# Mutating a nanobody against an asparagine synthase

The surface covered by this nanobody was a mostly helical patch of aromatic and aliphatic side chains, with a few polar and charged groups and an adjoining loop. It belonged to the glutamine-hydrolyzing asparagine synthase of Candidatus Egerieicola pullicola, and the sequence used may represent a single domain of the enzyme. All structures here were computed, so every effect on binding is a prediction and not a measurement.

Target sequence: MRQKRPIPAKTADKKKLGFPVPVRAWLRDEQYAGVVRKAFNTPAAEQFFRTKELNAMLDQHISGKRDNWRQIWCIFMFLVWYDEYFVKR

Starting nanobody sequence: EVQLQASGGGLVQAGGSLRLSCAASRSIADAPFSGWYRQAPGKQRELVASISYDGDTNYPDSVKGRFAISRDNAENTVYLQMNSLKPEDTAVYYCNTLYSDGRIFWGQGTQVTVSS

Computed backbone of the complex, before any changes:
């Protein structure tokens, strides 16, 4: 689903500074999904996973064939963490 | 909660430059994504620059070669250098950062006005 930015309620004490965005929808936007796809095709990804399966998982999510957002996010965050601590940025 | 403070906007003549800053209250060192967006009156918000956790950047054709995104992890700040500004670049500019817990936080807008 695409993100919507609601008008903040006047009585809400939380400002609109940090609206949650569903990762499910984020992963279907090409601008953001491209970051994930690049991560899934790095040497680090090849070391720990079968990258053909990672790319299929992402493709199925983007097309709407399957809702794989939790699995994609978990793997992506591991790769981000690995990059920070072992690959050096 | 994470706060993003966008600043650096203003009035500038066509051909001029501005540098926008997006200061975060929490470390951005391992944030998967940060972006700058703009929204002109009556138009949808559009991405104008992004930087990913590995330092890779992306720009739409409308600003490629004129805008440059960067980040300073020690200052927890993401920058947008805007050069060769055109009246068409007039908009409110917003920054965001996606953190490792899957949350995206947005800064308030900063107005950029480019006079001809």

Residues are numbered sequentially along each chain, not by an antibody convention. In the starting model, the binder's CDR1 placed P32 against target F76 and M77, and F33 against target Y32 and V35. In CDR2, S52 touched target V35, Y53 lay across target V35, A39, F76, V80 and D83, and both D54 and D56 formed salt bridges with target K38. CDR3 brought L98 to target W26 and W73, I104 to target V21 and W26, and F105 to target G18. From the framework, Y37 hydrogen-bonded to target Y32 and L47 met target Q31.

Each variant was made from the best design so far, called the incumbent, and compared with it. All mutations were in the binder.

1. Y99→H + G102→F, both in CDR3, gave a far poorer predicted binder. Y99 had only grazed target W73, while G102 had lain at the fringe of target V21, V23 and W73. The variant could not be placed reliably on the target, so its contacts were unknown. A phenyl ring may have been too bulky for a site occupied by glycine, although the histidine could also have contributed. The starting design remained the incumbent.

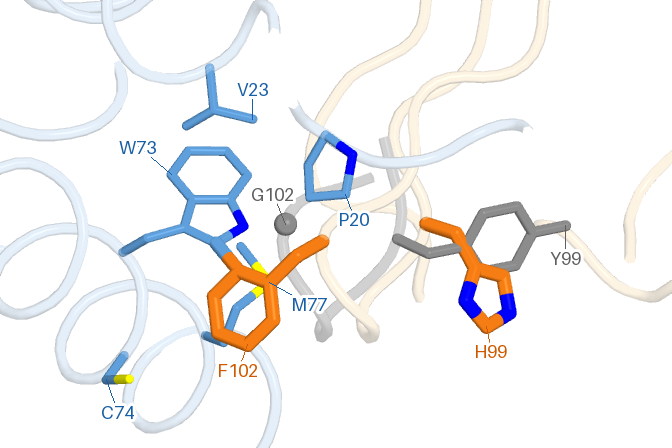
Y99→H + G102→F near target P20, V23, W73, C74 and M77, with old side chains in gray, new ones in orange and target residues in blue. The close-ups each come from a single predicted structure, whose polar contacts are dashed; the discussion ignores those that don't recur across predictions.

2. G102→M alone was predicted to weaken binding. Again the model settled on no dependable arrangement. Methionine is flexible and hydrophobic, and might seem suited to the nearby valines and tryptophan of the target, but it was no substitute for glycine. The loop probably needed either the close approach or the unusual backbone angles that glycine permits. The mutation was discarded.

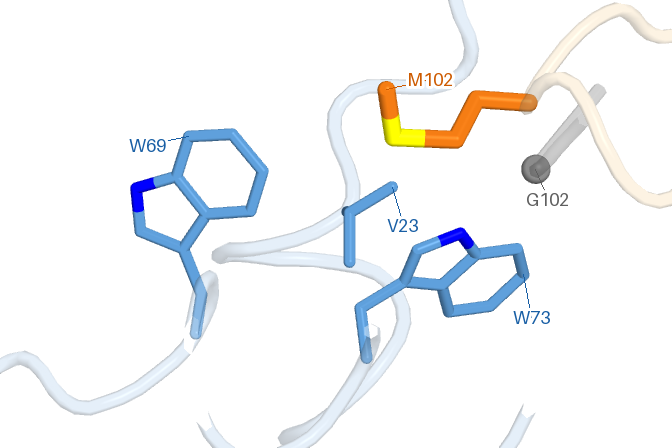
G102→M beside target V23, W69 and W73.

3. A31→Q + S52→R was predicted to weaken binding severely. Binder A31, in CDR1, had made no consistent contact, whereas S52 had rested against target V35. No trustworthy complex emerged for the variant. Arginine was the likelier culprit, since it put a long, positively charged side chain beside a hydrophobic valine and not far from target K38, but the mutations were not tested separately. Neither was kept.

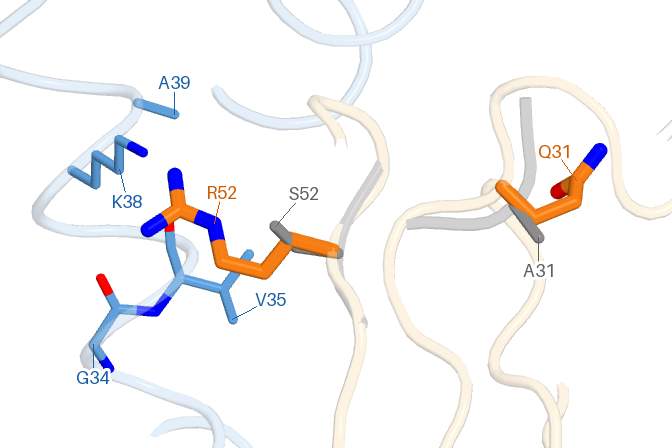
A31→Q + S52→R, with the variant laid onto the earlier design's pose, near target G34, V35, K38 and A39.

4. F33→L + Y99→A produced a better predicted binder. Leucine retained the phenylalanine's contacts with target Y32 and V35 and also reached target Q31, while alanine, like the tyrosine before it, merely brushed target W73. The nanobody shifted, taking S52 away from target V35 and Y53 away from target A39. Trimming one or both aromatic rings may have let it settle more comfortably, but the contacts did not reveal which mutation mattered. This variant became the incumbent.

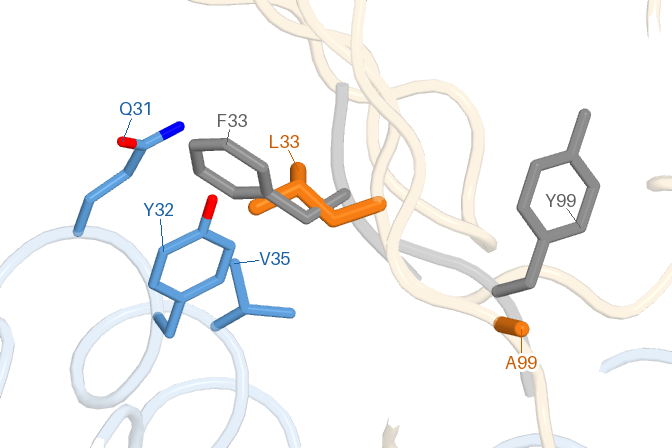
F33→L + Y99→A, shown with target Q31, Y32 and V35.

5. With D54→Q + L98→P, predicted binding fell sharply. The neutral glutamine gave up the salt bridge to target K38 and made only glancing contact with that lysine and its surroundings. Proline in CDR3 still touched target W26 and W73 but lost the leucine's contact with target Y32. As the nanobody moved, hydrogen bonds from binder Y37 to target Q31 and from binder N96 to target Y32 disappeared, as did the contact of L33 with target Q31. New contacts from P32 to target W73 and from S52 to target V35 evidently did not compensate. Either the lost charge or the constrained backbone could have been responsible, and the incumbent stood.

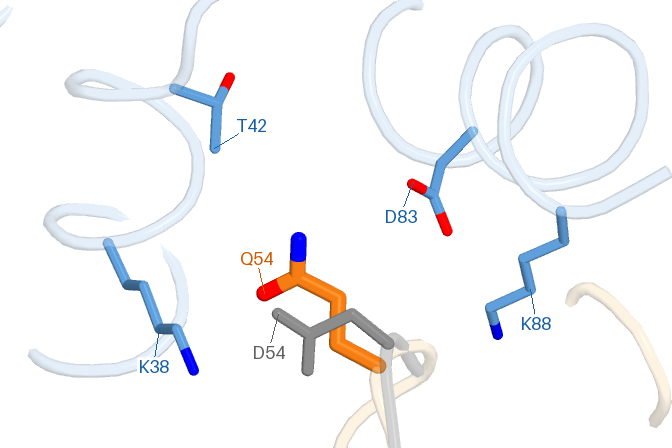
D54→Q among target K38, T42, D83 and K88.

6. G102→V made a much poorer predicted binder. In the incumbent, the backbone of G102 formed a hydrogen bond with target W26; with valine, no convincing binding geometry was found. Valine branches right next to the backbone, so it probably crowded the contact or resisted the required loop shape. A residue can thus be valuable for its lack of a side chain. Glycine was retained.

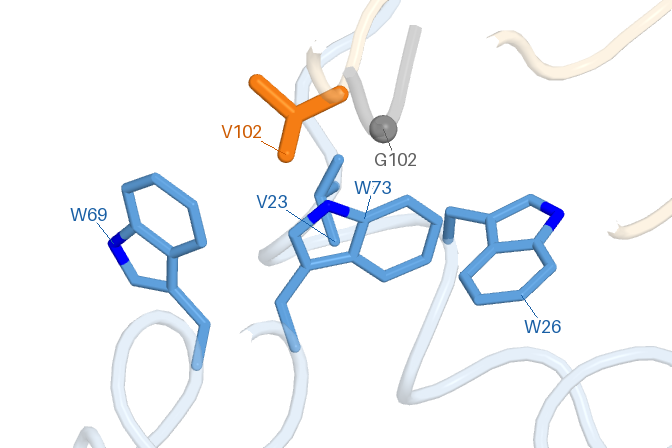
G102→V near target V23, W26, W69 and W73.

7. L33→F + D56→E was predicted to weaken binding. The restored phenylalanine touched target Q31, Y32 and V35, as leucine had, and the glutamate kept the salt bridge to target K38 while also lying against that side chain. Contacts were even gained, from binder Y37, S52 and Y53 to target Q31, V35 and A39, respectively. None of this explained the decline. The longer glutamate may have been more costly to hold in place, but that was not tested on its own. The variant was set aside.

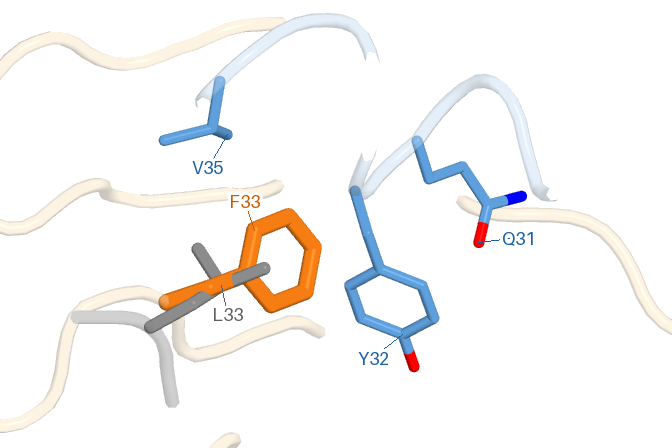
L33→F against target Q31, Y32 and V35.

8. P32→L, in CDR1, was predicted to strengthen binding. Proline had touched target F76 and M77; leucine kept both and extended to target W73 and V80. Its longer, branched side chain apparently filled this hydrophobic patch more completely. The gain came even though binder L33 lost contact with target Q31 and V35, and binder L47 with target Q31. Because the mutation was made alone, it could be given the credit, and it passed into the new incumbent.

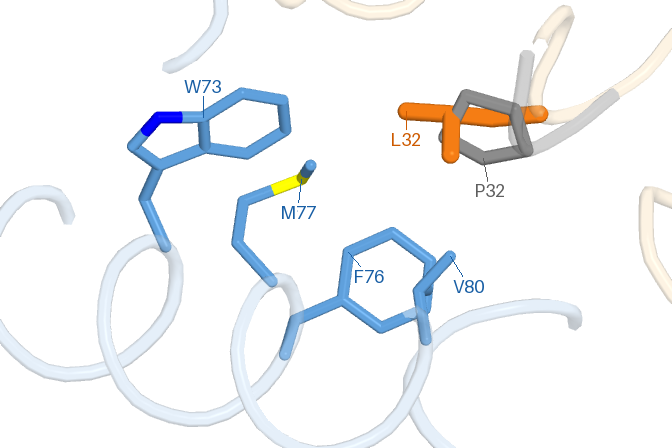
P32→L among target W73, F76, M77 and V80.

9. S100→N left predicted binding essentially unchanged. Serine and asparagine alike only skirted target W73 and M77, as might be expected of small polar residues at the edge of a hydrophobic surface. The hydrogen bond from binder Y37 to target Y32 was lost without an evident net penalty. With no advantage to the variant, the incumbent kept its serine.

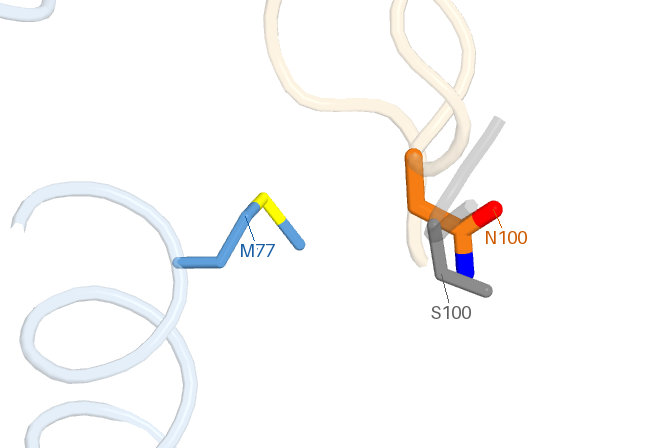
S100→N next to target M77.

10. D54→E yielded a poorer predicted binder. The salt bridge to target K38 survived, but the extra methylene group brought the negative charge close to target D83, and binder L32 lost contact with target M77. Repulsion between the carboxylates was a plausible cause. The shorter aspartate seemed able to reach the lysine while staying clear of its acidic neighbor, and it was retained.

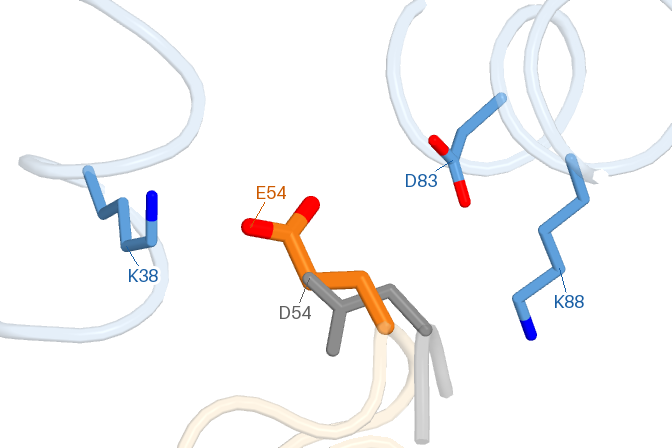
D54→E with target K38, D83 and K88.

11. L33→F + S100→N gave a better predicted binder. In the incumbent, L33 had touched only target Y32. Phenylalanine spanned target Y32 and V35, and binder S52 also regained V35, while N100 stayed at the margin of target W73 and M77. Since S100→N alone had been neutral in the same incumbent, phenylalanine probably supplied the gain, although cooperation between the two was possible. The same mutation had been part of a poorer predicted binder in variant 7, but there it accompanied D56→E, and leucine still reached target V35 in the parent. Both mutations were carried forward in the new incumbent.

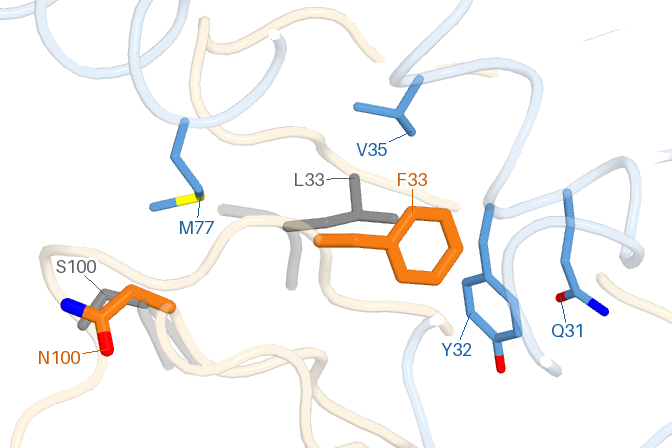
L33→F + S100→N, shown with target Q31, Y32, V35 and M77.

12. D54→E + D101→R was predicted to weaken binding greatly. D54 had been paired with target K38, and D101, in CDR3, had made only slight contact with target W73. The variant had no well-defined position on the target. Glutamate had already been unfavorable alone, though less drastically, which suggested that the bulk or reversed charge of arginine did further harm. The incumbent was unchanged.

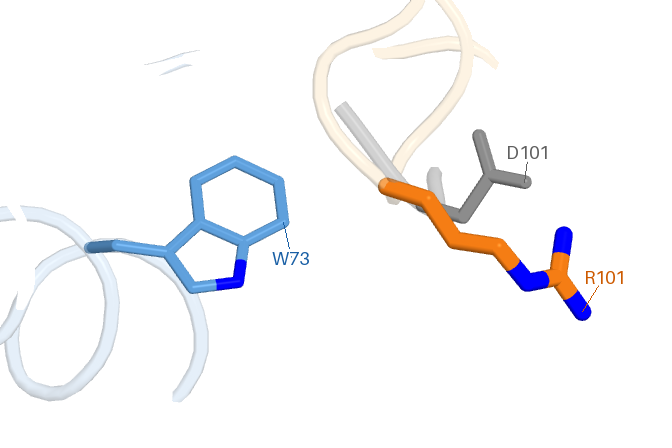
D101→R near target W73, with the variant laid onto the earlier design's pose.

13. The combination L32→P + G102→A was a far poorer predicted binder. It removed the leucine that covered target W73, F76, M77 and V80 and altered the glycine whose backbone bonded to target W26, and no credible complex was obtained. Earlier designs had docked with proline at binder position 32, so even alanine's methyl group may have been too much at position 102. Alanine was not tested alone, however, and both mutations were dropped.

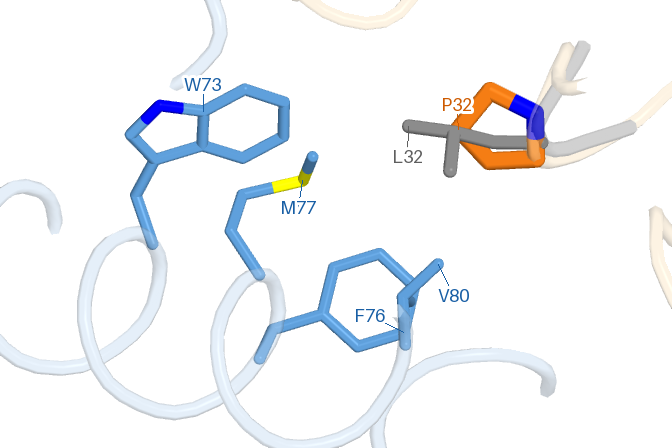
L32→P near target W73, F76, M77 and V80, with the variant laid onto the earlier design's pose.

14. Y53→I + N96→L caused a large loss in predicted binding. Y53 had stretched across target V35, F76, V80 and D83, and N96, at the base of CDR3, had hydrogen-bonded to target Y32. The variant's placement was too uncertain to interpret. Isoleucine lacks the broad face and reach of tyrosine, and leucine has no polar group to replace the asparagine amide, so either could have done the damage. Neither was adopted.

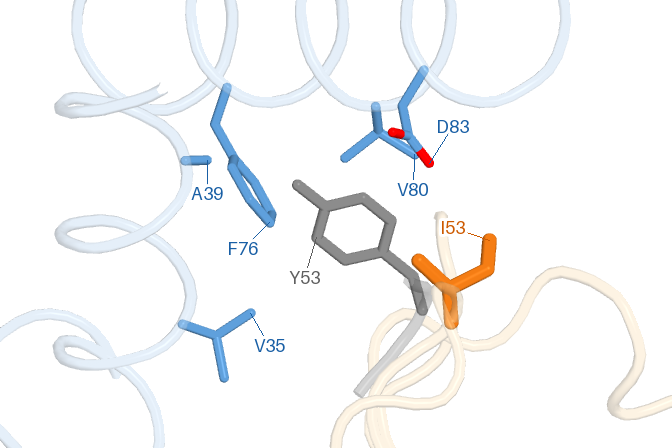
Y53→I near target V35, A39, F76, V80 and D83, with the variant laid onto the earlier design's pose.

15. N96→I + R103→N likewise made a much poorer predicted binder, for which no reliable complex could be modeled. Binder R103 had only brushed target V21, whereas isoleucine at position 96 could not preserve the side-chain hydrogen bonding available to asparagine. Suspicion therefore fell on the lost bond to target Y32, though R103 might have helped to shape CDR3. The incumbent stayed in place.

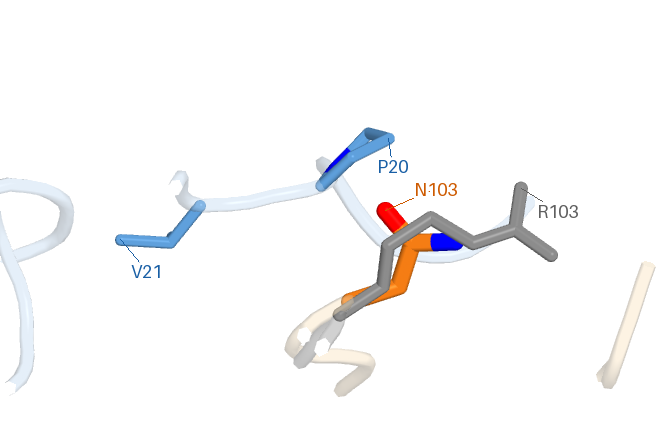
R103→N near target P20 and V21, with the variant laid onto the earlier design's pose.

16. L98→M + F105→L, both in CDR3, was predicted to weaken binding substantially. L98 had rested on target W26 and F105 against target G18, but the variant found no clear seat on the target. Although both replacements were hydrophobic, methionine lacks leucine's branch, and leucine lacks the flat ring that can lie over a glycine backbone. Shape may therefore have mattered as well as hydrophobicity, at one site or both. The original residues were kept.

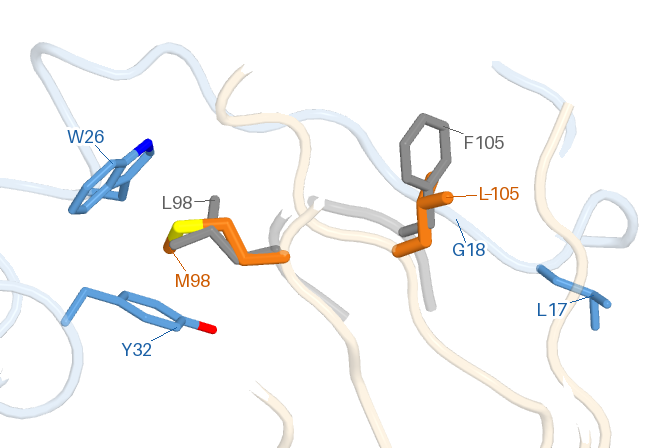
L98→M + F105→L with target L17, G18, W26 and Y32.

17. N96→F + N100→A resulted in a far poorer predicted binder. The nanobody adopted a different binding arrangement, in which F96 lay against target W81 and the hydrogen bond to target Y32 was gone. A100 made no lasting contact, where asparagine had grazed target W73 and M77. Given the peripheral role of position 100, the likelier explanation was that the original interface could not accept a large nonpolar ring in place of N96. The variant was rejected.

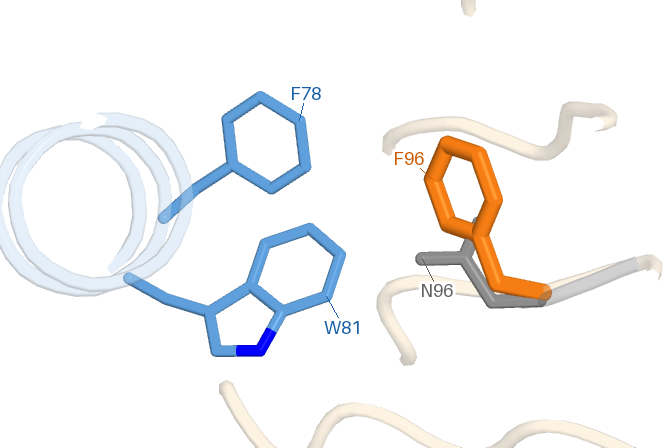
N96→F near target F78 and W81, with the old binder laid onto the new pose.

18. L32→F + N100→H was predicted to weaken binding. Phenylalanine still touched target W73, F76 and V80 but lost target M77, and histidine made only faint contact with target W73, also leaving M77 behind. The rigid phenyl ring may have followed the contours of the patch less well than leucine, although an effect of histidine could not be excluded. The incumbent was retained.

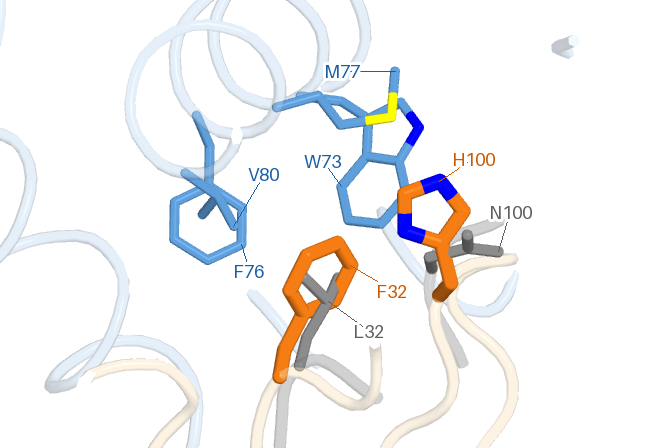
L32→F + N100→H among target W73, F76, M77 and V80.

The best design overall was variant 11, a far better predicted binder than the starting nanobody, with a confidently modeled interface. It differed from the start by P32→L + Y99→A + S100→N, position 33 having returned to phenylalanine.

Final nanobody sequence: EVQLQASGGGLVQAGGSLRLSCAASRSIADALFSGWYRQAPGKQRELVASISYDGDTNYPDSVKGRFAISRDNAENTVYLQMNSLKPEDTAVYYCNTLANDGRIFWGQGTQVTVSS

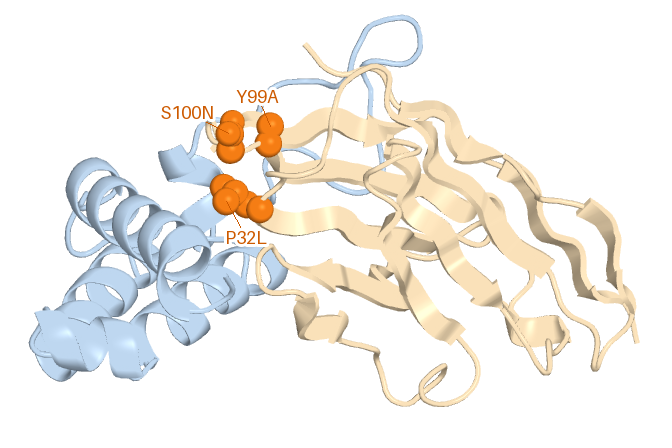
The final complex, with the target in pale blue, the binder in pale orange and the side chains that differ from the start as orange spheres.

The predictions favored a binder that fitted the target's hydrophobic surface closely. The clearest gain came from leucine at binder position 32, covering target W73, F76, M77 and V80. Alongside it, the best design had phenylalanine at 33 for target Y32 and V35, a small serine at 52 beside V35, and tyrosine at 53 reaching from V35 to D83. In CDR3, hydrophobic L98, I104 and F105 covered the region around target W26, V21 and G18. Binder positions 99 and 100 were peripheral and accommodated alanine and asparagine.

The favored polar contacts came from short aspartates at binder positions 54 and 56, paired with target K38; from Y37, hydrogen-bonded to target Q31 and Y32; from N96, bonded to target Y32; and from the backbone of G102, bonded to target W26. The predictions argued most directly against replacing G102 or lengthening D54 toward target D83. On the weaker evidence of paired mutations, they also disfavored hydrophobic residues at binder position 96, arginine at 52 or 101, and replacement of Y53, L98 or F105.